The target is a death-on-curing family protein from Chthonomonas, or possibly one domain of it.

Target sequence: MEYLTTHDIAWINTVVTGEMQPFNYIALESAMAGQYRYGNSQEVLAQAATFLRRLLFSPPFAKGNRRTALIATLTFLNRNGYRTAVSDEELVRILRDLERGVIDAHQAIEQMVVPAETQIQEDLRIFVQHQCLQHTKALQLALPGD

Starting minibinder: SKVQRLQAKLFRAHDAPSKEEIKRGAEEAREAAKELGVNLSDLGVRKVVRYGLKKDKNAFMDFMIRLMKRVRRVQRGEPDNPEDDEEN

This is the structural model for those sequences.
Amino acid sequence: MEYLTTHDIAWINTVVTGEMQPFNYIALESAMAGQYRYGNSQEVLAQAATFLRRLLFSPPFAKGNRRTALIATLTFLNRNGYRTAVSDEELVRILRDLERGVIDAHQAIEQMVVPAETQIQEDLRIFVQHQCLQHTKALQLALPGD
Amino acid sequence: SKVQRLQAKLFRAHDAPSKEEIKRGAEEAREAAKELGVNLSDLGVRKVVRYGLKKDKNAFMDFMIRLMKRVRRVQRGEPDNPEDDEEN
Repeated sequence: MEYLTTHDIAWINTVVTGEMQPFNYIALESAMAGQYRYGNSQEVLAQAATFLRRLLFSPPFAKGNRRTALIATLTFLNRNGYRTAVSDEELVRILRDLERGVIDAHQAIEQMVVPAETQIQEDLRIFVQHQCLQHTKALQLALPGD
Repeated sequence: SKVQRLQAKLFRAHDAPSKEEIKRGAEEAREAAKELGVNLSDLGVRKVVRYGLKKDKNAFMDFMIRLMKRVRRVQRGEPDNPEDDEEN
């Protein structure tokens, strides 16, 4: 299992917003801790769901929490045996449905990814930059109100 | 809150246009941290100044995260650890 630190999450937020944001450290620590809830086993989807839910509903940053939550959650999933299976437009629609309460976080995760056998060998911060580039449209669509 | 005030002082110092303003802001941040029970060392102040002069956002954010961790430890009744200022 590979986990993102509070530093990684804050760095992702800086990347997606273009600047450092004020933050609530307790909320950031709580979101980060959501990744550890079920340990190392086949609970990756539930861990990602807790991580996503906390970032969205207990947002740590002054700005960019939706974009941060998207990139951080996809990074966690892609580095732990899953791959993104939907378009950028669908990623944002899924996030909006979750924010509106139409689906829960586990349902949102299940719609975003499928199992993969790919092993990611890139450095985490380089991988994040590539994820941001790959998902440029999703970040643009997620920007309003973020 | 005192935590929000500390962060505001640090952001203002980092964004300041001159070395003198960065130094002044770093000292103000030290005073704000002390109100929270965290004693920012001379090394910590020099790092705030250095990161502000270089506009090194990554190093500054890492410093901020470590400082907020210290604040949380003190708020839980644990002793402050000034050695955290020596990490990059």

Nothing was tested at the bench; all structures and effects on binding are a model's predictions.

## Mutant 1

N58P + D62P altered the binder's fourth helix, where Asn58 had hydrogen-bonded to target Trp11 and Asp62 to target His7. The mutant was a far poorer predicted binder and could not be placed reliably on the target. Proline cannot form those side-chain bonds and probably also distorted the helix.

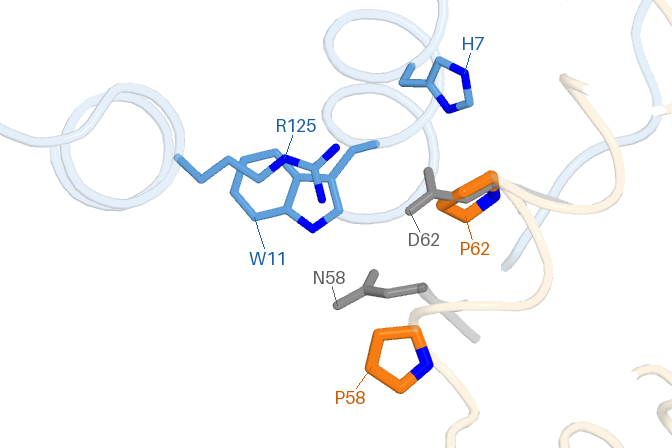
N58P + D62P overlaid on the earlier pose near target His7, Trp11 and Arg125, with old side chains gray, new ones orange and target residues blue. In every panel, a dashed line is a polar contact in that particular model; the discussion ignores those that don't recur across predictions.

## Mutant 2

In the same helix, M61L + I65F replaced Met61, which lay against target Ala10 and Met20, and Ile65, which met target His7, Ala10 and Phe23. A much poorer predicted binder resulted, with no dependable pose. The phenyl ring may have been too bulky, though neither change was tested alone.

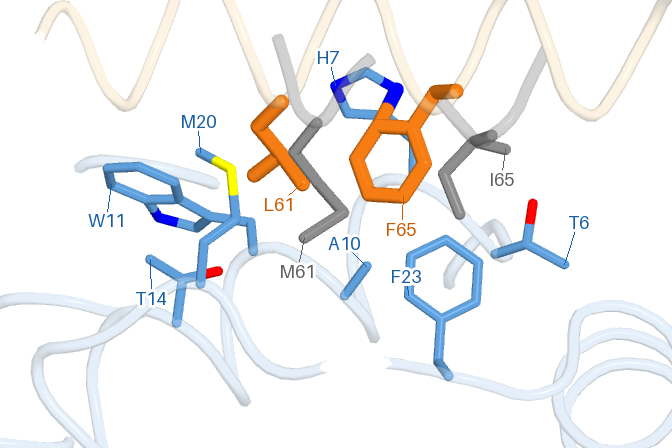
M61L + I65F with target His7, Ala10, Met20 and Phe23.

## Mutant 3

D62S + K69L replaced the aspartate bonded to target His7 and a fourth-helix lysine resting on target Tyr25. This was a much poorer predicted binder, and its placement was uncertain. Serine may have been too short to reach His7.

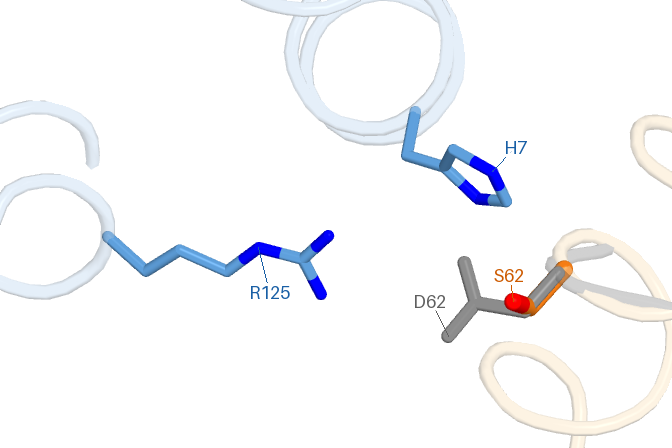
D62S overlaid on the earlier pose, near target His7 and Arg125.

## Mutant 4

Q7L + F11W changed the binder's first helix. Gln7 had hydrogen-bonded to the backbone of target Phe23, while Phe11 covered target Met20, Gln21 and Pro22. The pair made a far poorer predicted binder without a trustworthy pose. Leucine cannot supply that bond, and tryptophan may have crowded the loop.

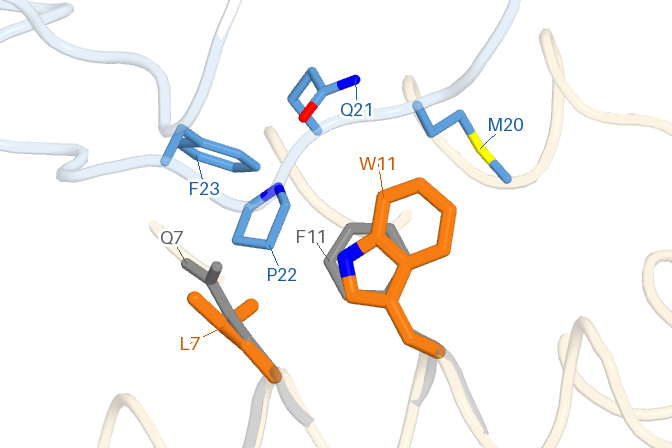
Q7L + F11W overlaid on the earlier pose, beside target Met20 through Phe23.

## Mutant 5

Q7R + M64I changed two binder residues that met target Phe23, Gln7 through its backbone bond and Met64 through packing. The mutant proved a much poorer predicted binder, with no settled position. Arginine can donate hydrogen bonds but may have been too long, and branched isoleucine may have lacked methionine's reach.

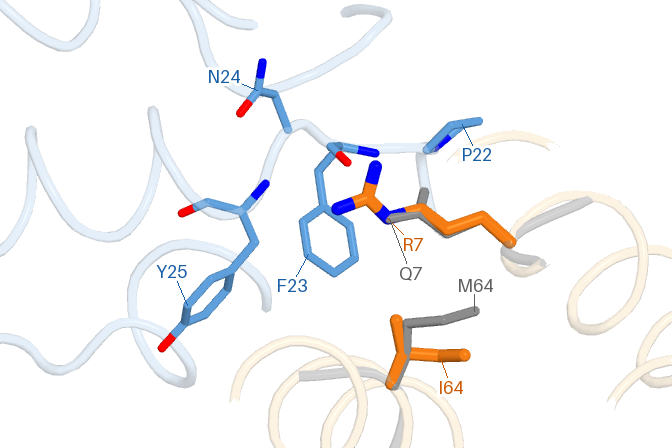
Q7R + M64I overlaid on the earlier pose, near target Pro22, Phe23 and Tyr25.

## Mutant 6

D62A + K69E returned to the binder's contacts with target His7 and Tyr25. Again the result was a far poorer predicted binder that could not be positioned reliably. Alanine cannot keep the His7 bond, a plausible cost, although the charge reversal at 69 could also have mattered.

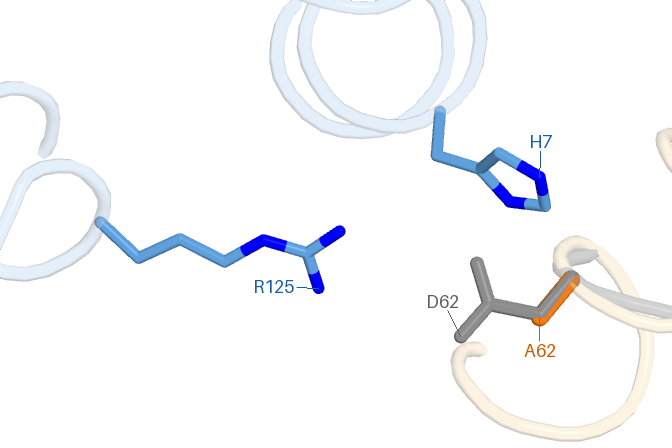
D62A overlaid on the earlier pose, near target His7 and Arg125.

## Mutant 7

R66L + K69G replaced fourth-helix Arg66, which only grazed target His7, and Lys69, which lay on target Tyr25. It was a much poorer predicted binder, lacking a credible pose. Glycine leaves nothing to cover the tyrosine and may have loosened the helix.

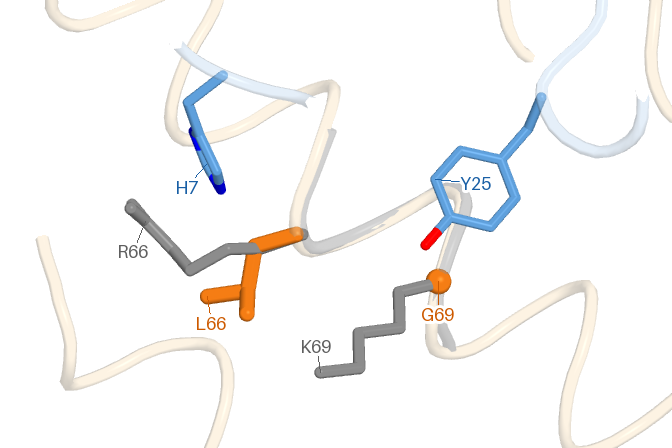
R66L + K69G overlaid on the earlier pose, near target His7 and Tyr25.

## Mutant 8

F60L + M61L changed neighbors in the fourth helix. Both had touched target Met20, and Met61 also met target Ala10. The mutant was a better predicted binder and became the working design. The leucines kept those contacts, and Leu61 added target Trp11. Compact, helix-favoring side chains may have fitted this nonpolar patch more snugly. Since M61L was also in mutant 2, suspicion there shifted toward I65F.

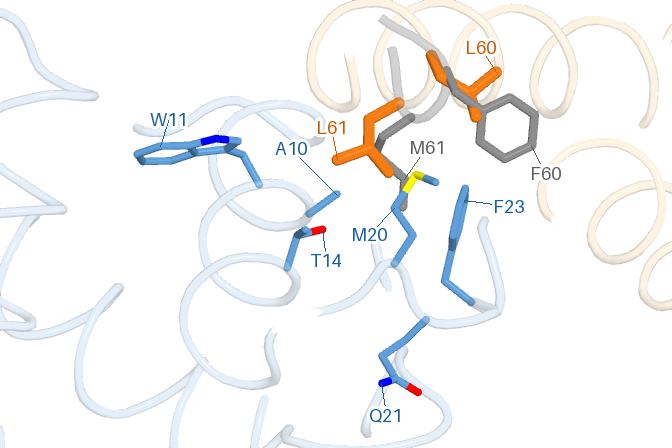
F60L + M61L with target Ala10, Trp11 and Met20.

## Mutant 9

F11Y + L61F enlarged binder Phe11, on target Met20 through Pro22, and Leu61, on target Ala10, Trp11 and Met20. The outcome was a far poorer predicted binder. Tyr11 lost Pro22, which binder Gln4 picked up. Phe61 and binder Asn58 gained target His7, while binder Asp62 stopped packing against it. The extra bulk may have shifted the helices out of their preferred fit.

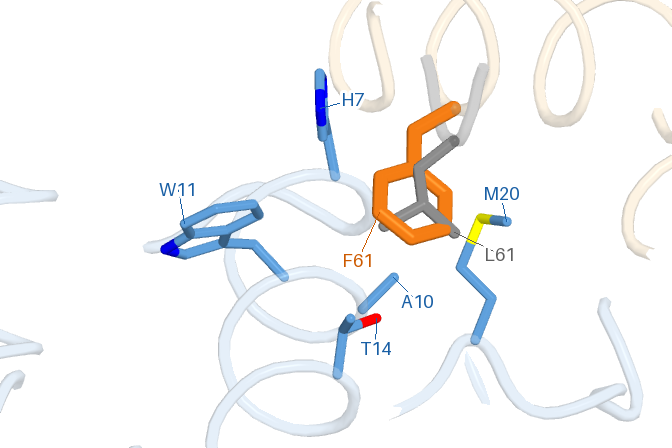
L61F among target His7, Ala10, Trp11 and Met20.

## Mutant 10

H14F + R72E changed first-helix His14, against target Met20, and fourth-helix Arg72, against target Tyr25 and Ile26. In the starting design, Arg72 had also formed a salt bridge with target Glu29. This gave a better predicted binder, and both changes joined the working design. Phe14 and Glu72 packed on the same partners as before, so the contacts did not explain the gain. Phenylalanine may suit the nonpolar methionine better than histidine does.

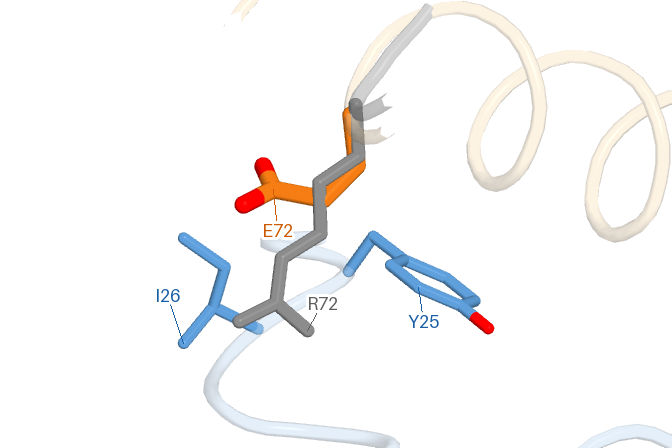
R72E beside target Tyr25 and Ile26.

## Mutant 11

Q7L + F14Y replaced the glutamine bonded to the target Phe23 backbone and added a hydroxyl to the ring on target Met20. The mutant was a much poorer predicted binder with no reliable placement. As in mutant 4, losing the backbone bond was a likely cost, though the hydroxyl may have contributed.

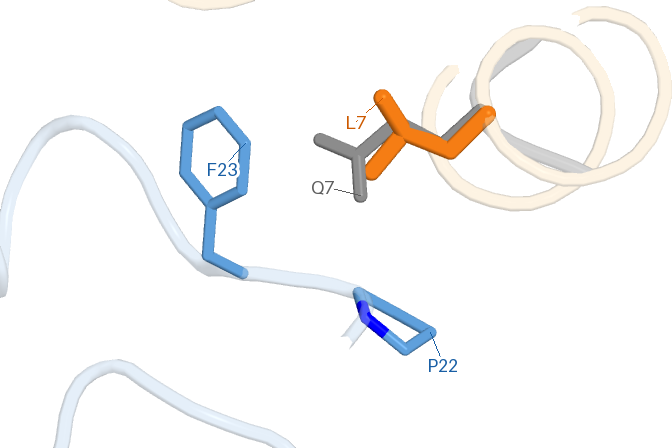
Q7L overlaid on the earlier pose, near target Pro22 and Phe23.

## Mutant 12

N58E + I65F changed binder Asn58, by now only brushing target His7, Trp11 and Arg125, and Ile65, on target Thr6, His7 and Phe23. Together they produced a far poorer predicted binder. Yet Glu58 formed a salt bridge with Arg125, and Phe65 added target Ala10, Tyr25 and Leu28. Binder Leu61 regained target Met20, while Glu72 lost target Ile26. Consistent with mutant 2, the ring may have wedged the helix out of position.

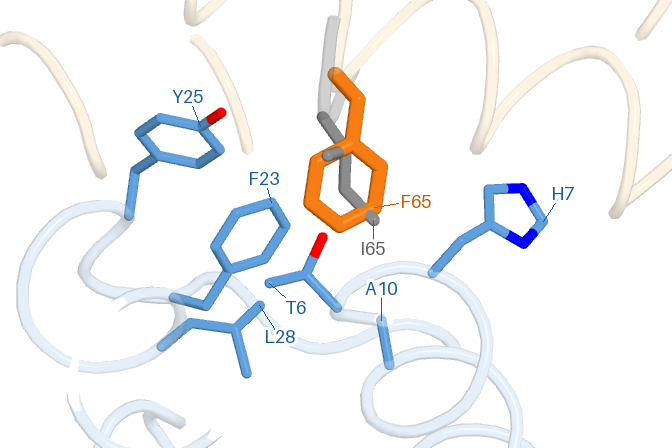
I65F among target Thr6, His7, Ala10, Phe23, Tyr25 and Leu28.

## Mutant 13

K57Y + N58Q replaced fourth-helix Lys57, which hydrogen-bonded to the target Gly18 backbone and lay along target Met20, and its lightly engaged neighbor Asn58. This one was a poorer predicted binder. Tyr57 packed on target Thr14 and Met20 without the backbone bond, while Gln58 bonded to target His7 and Arg125. The lost bond may have outweighed those gains.

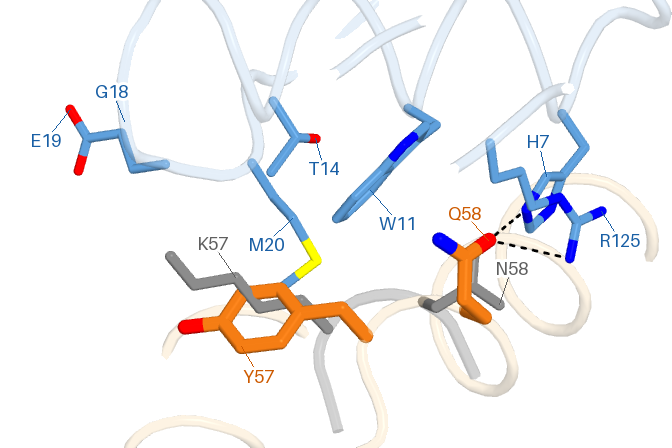
K57Y + N58Q near target His7, Thr14, Gly18, Met20 and Arg125.

## Mutant 14

L61H + M68W changed binder Leu61, then on target His7, Ala10 and Trp11, and fourth-helix Met68, on target Phe23 and Tyr25. A far poorer predicted binder emerged, its pose unresolved. Histidine may have been too polar for the patch, and tryptophan too large and rigid for methionine's place.

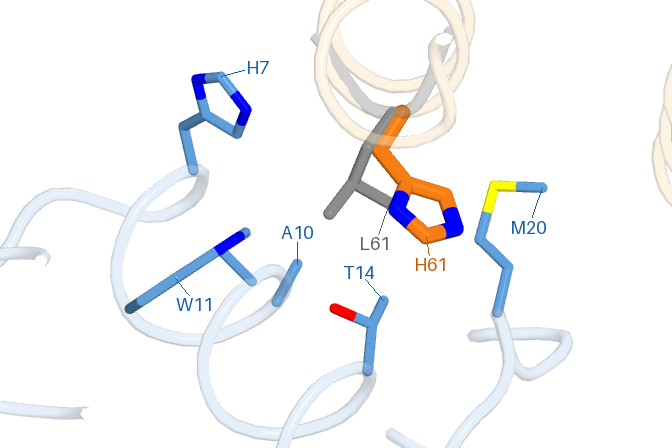
L61H overlaid on the earlier pose, near target His7, Ala10 and Trp11.

## Mutant 15

N58Y + L61Q altered two binder residues facing target His7 and Trp11, Asn58 loosely and Leu61 closely. The mutant was a much poorer predicted binder and had no convincing pose. Burying a polar amide at 61 was probably unfavorable, and tyrosine may have crowded the edge.

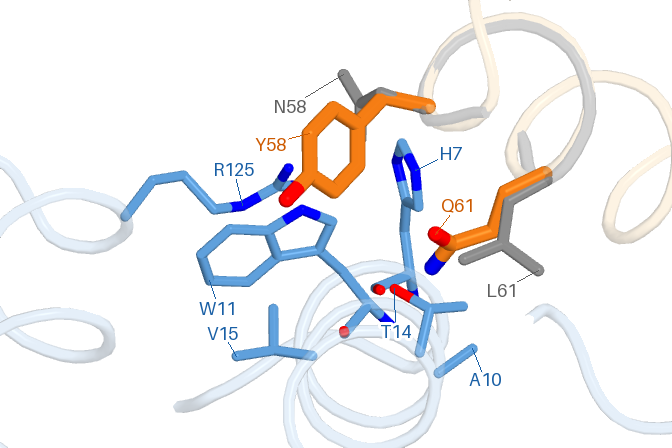
N58Y + L61Q overlaid on the earlier pose, near target His7, Ala10, Trp11 and Arg125.

## Mutant 16

Q7V + E72W replaced binder Gln7, bonded to the target Phe23 backbone, and Glu72, against target Tyr25 and Ile26. It came out a far poorer predicted binder, with an uncertain placement. Valine cannot make the bond and is weak at forming helices, which left tryptophan's own effect unclear.

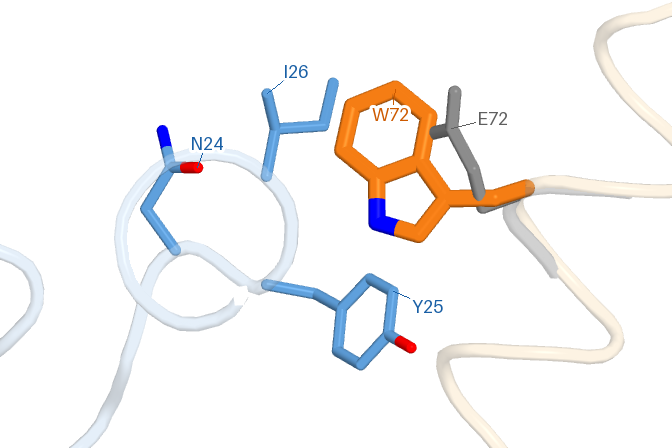
E72W overlaid on the earlier pose, near target Asn24, Tyr25 and Ile26.

## Mutant 17

Q7W + D62S changed the binder's hydrogen-bonding partners for target Phe23 and His7. The combination was a much poorer predicted binder for which no firm pose emerged. A bulky indole and a short serine probably could not reproduce either bond.

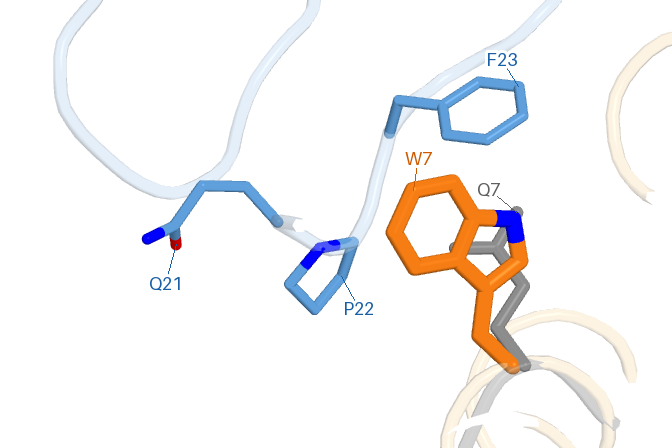
Q7W overlaid on the earlier pose, near target Gln21, Pro22 and Phe23.

## Mutant 18

F11N + K57L replaced the binder ring covering target Met20 through Pro22 and the lysine bonded to the target Gly18 backbone. The result was a poorer predicted binder. Asn11 bonded to the Met20 backbone but gave up Gln21 and Pro22, and Leu57 traded the Gly18 bond for packing on target Thr14. Binder Gln7 gained Pro22, and Leu61 and Met64 gained Met20, which Phe14 lost. This reshuffling apparently did not make up for the missing ring and lysine bond.

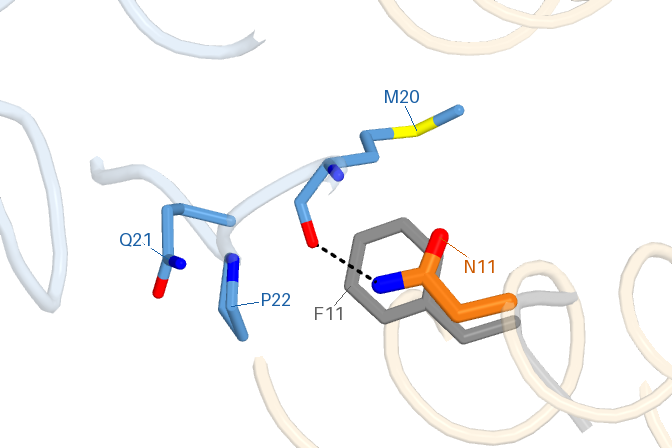
F11N beside target Met20, Gln21 and Pro22.

## What the predictions favor

The best design was mutant 10, carrying H14F + F60L + M61L + R72E. It was a far better predicted binder than the starting design, with a confidently modelled interface.

Final sequence: SKVQRLQAKLFRAFDAPSKEEIKRGAEEAREAAKELGVNLSDLGVRKVVRYGLKKDKNALLDFMIRLMKRVERVQRGEPDNPEDDEEN

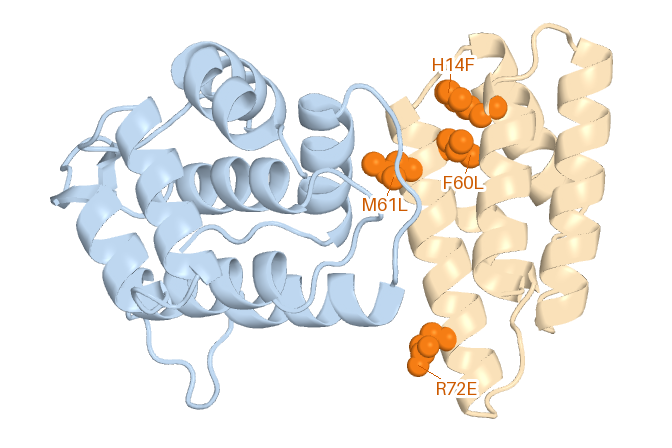
The final complex, with the target pale blue, the binder pale orange and the side chains that differ from the start as orange spheres.

Every mutant carried two changes, so preferences at single positions remain inferences. The predictions favor nonpolar cover for the target's Met20 loop, supplied by binder Phe11, Phe14 and Leu60. Along the fourth helix they favor moderately sized aliphatic side chains: Leu61 against target His7, Ala10 and Trp11, and Met64, Ile65 and Met68 around target Phe23. Binder Lys69 and Glu72 completed the cover of target Tyr25, with Glu72 also reaching Ile26.

Three polar binder residues appear worth keeping: Gln7 for the target Phe23 backbone, Lys57 for the Gly18 backbone and Asp62 for His7. Every mutant that replaced one of them, or Lys69, was a poorer predicted binder.

The predictions argue against proline or glycine in the fourth helix, polar residues at 61, larger rings at 11, and aromatics at 61, 65 or 68. Extra contacts, including those from position 58 to target Arg125, did not pay off in mutants that also disturbed the existing fit.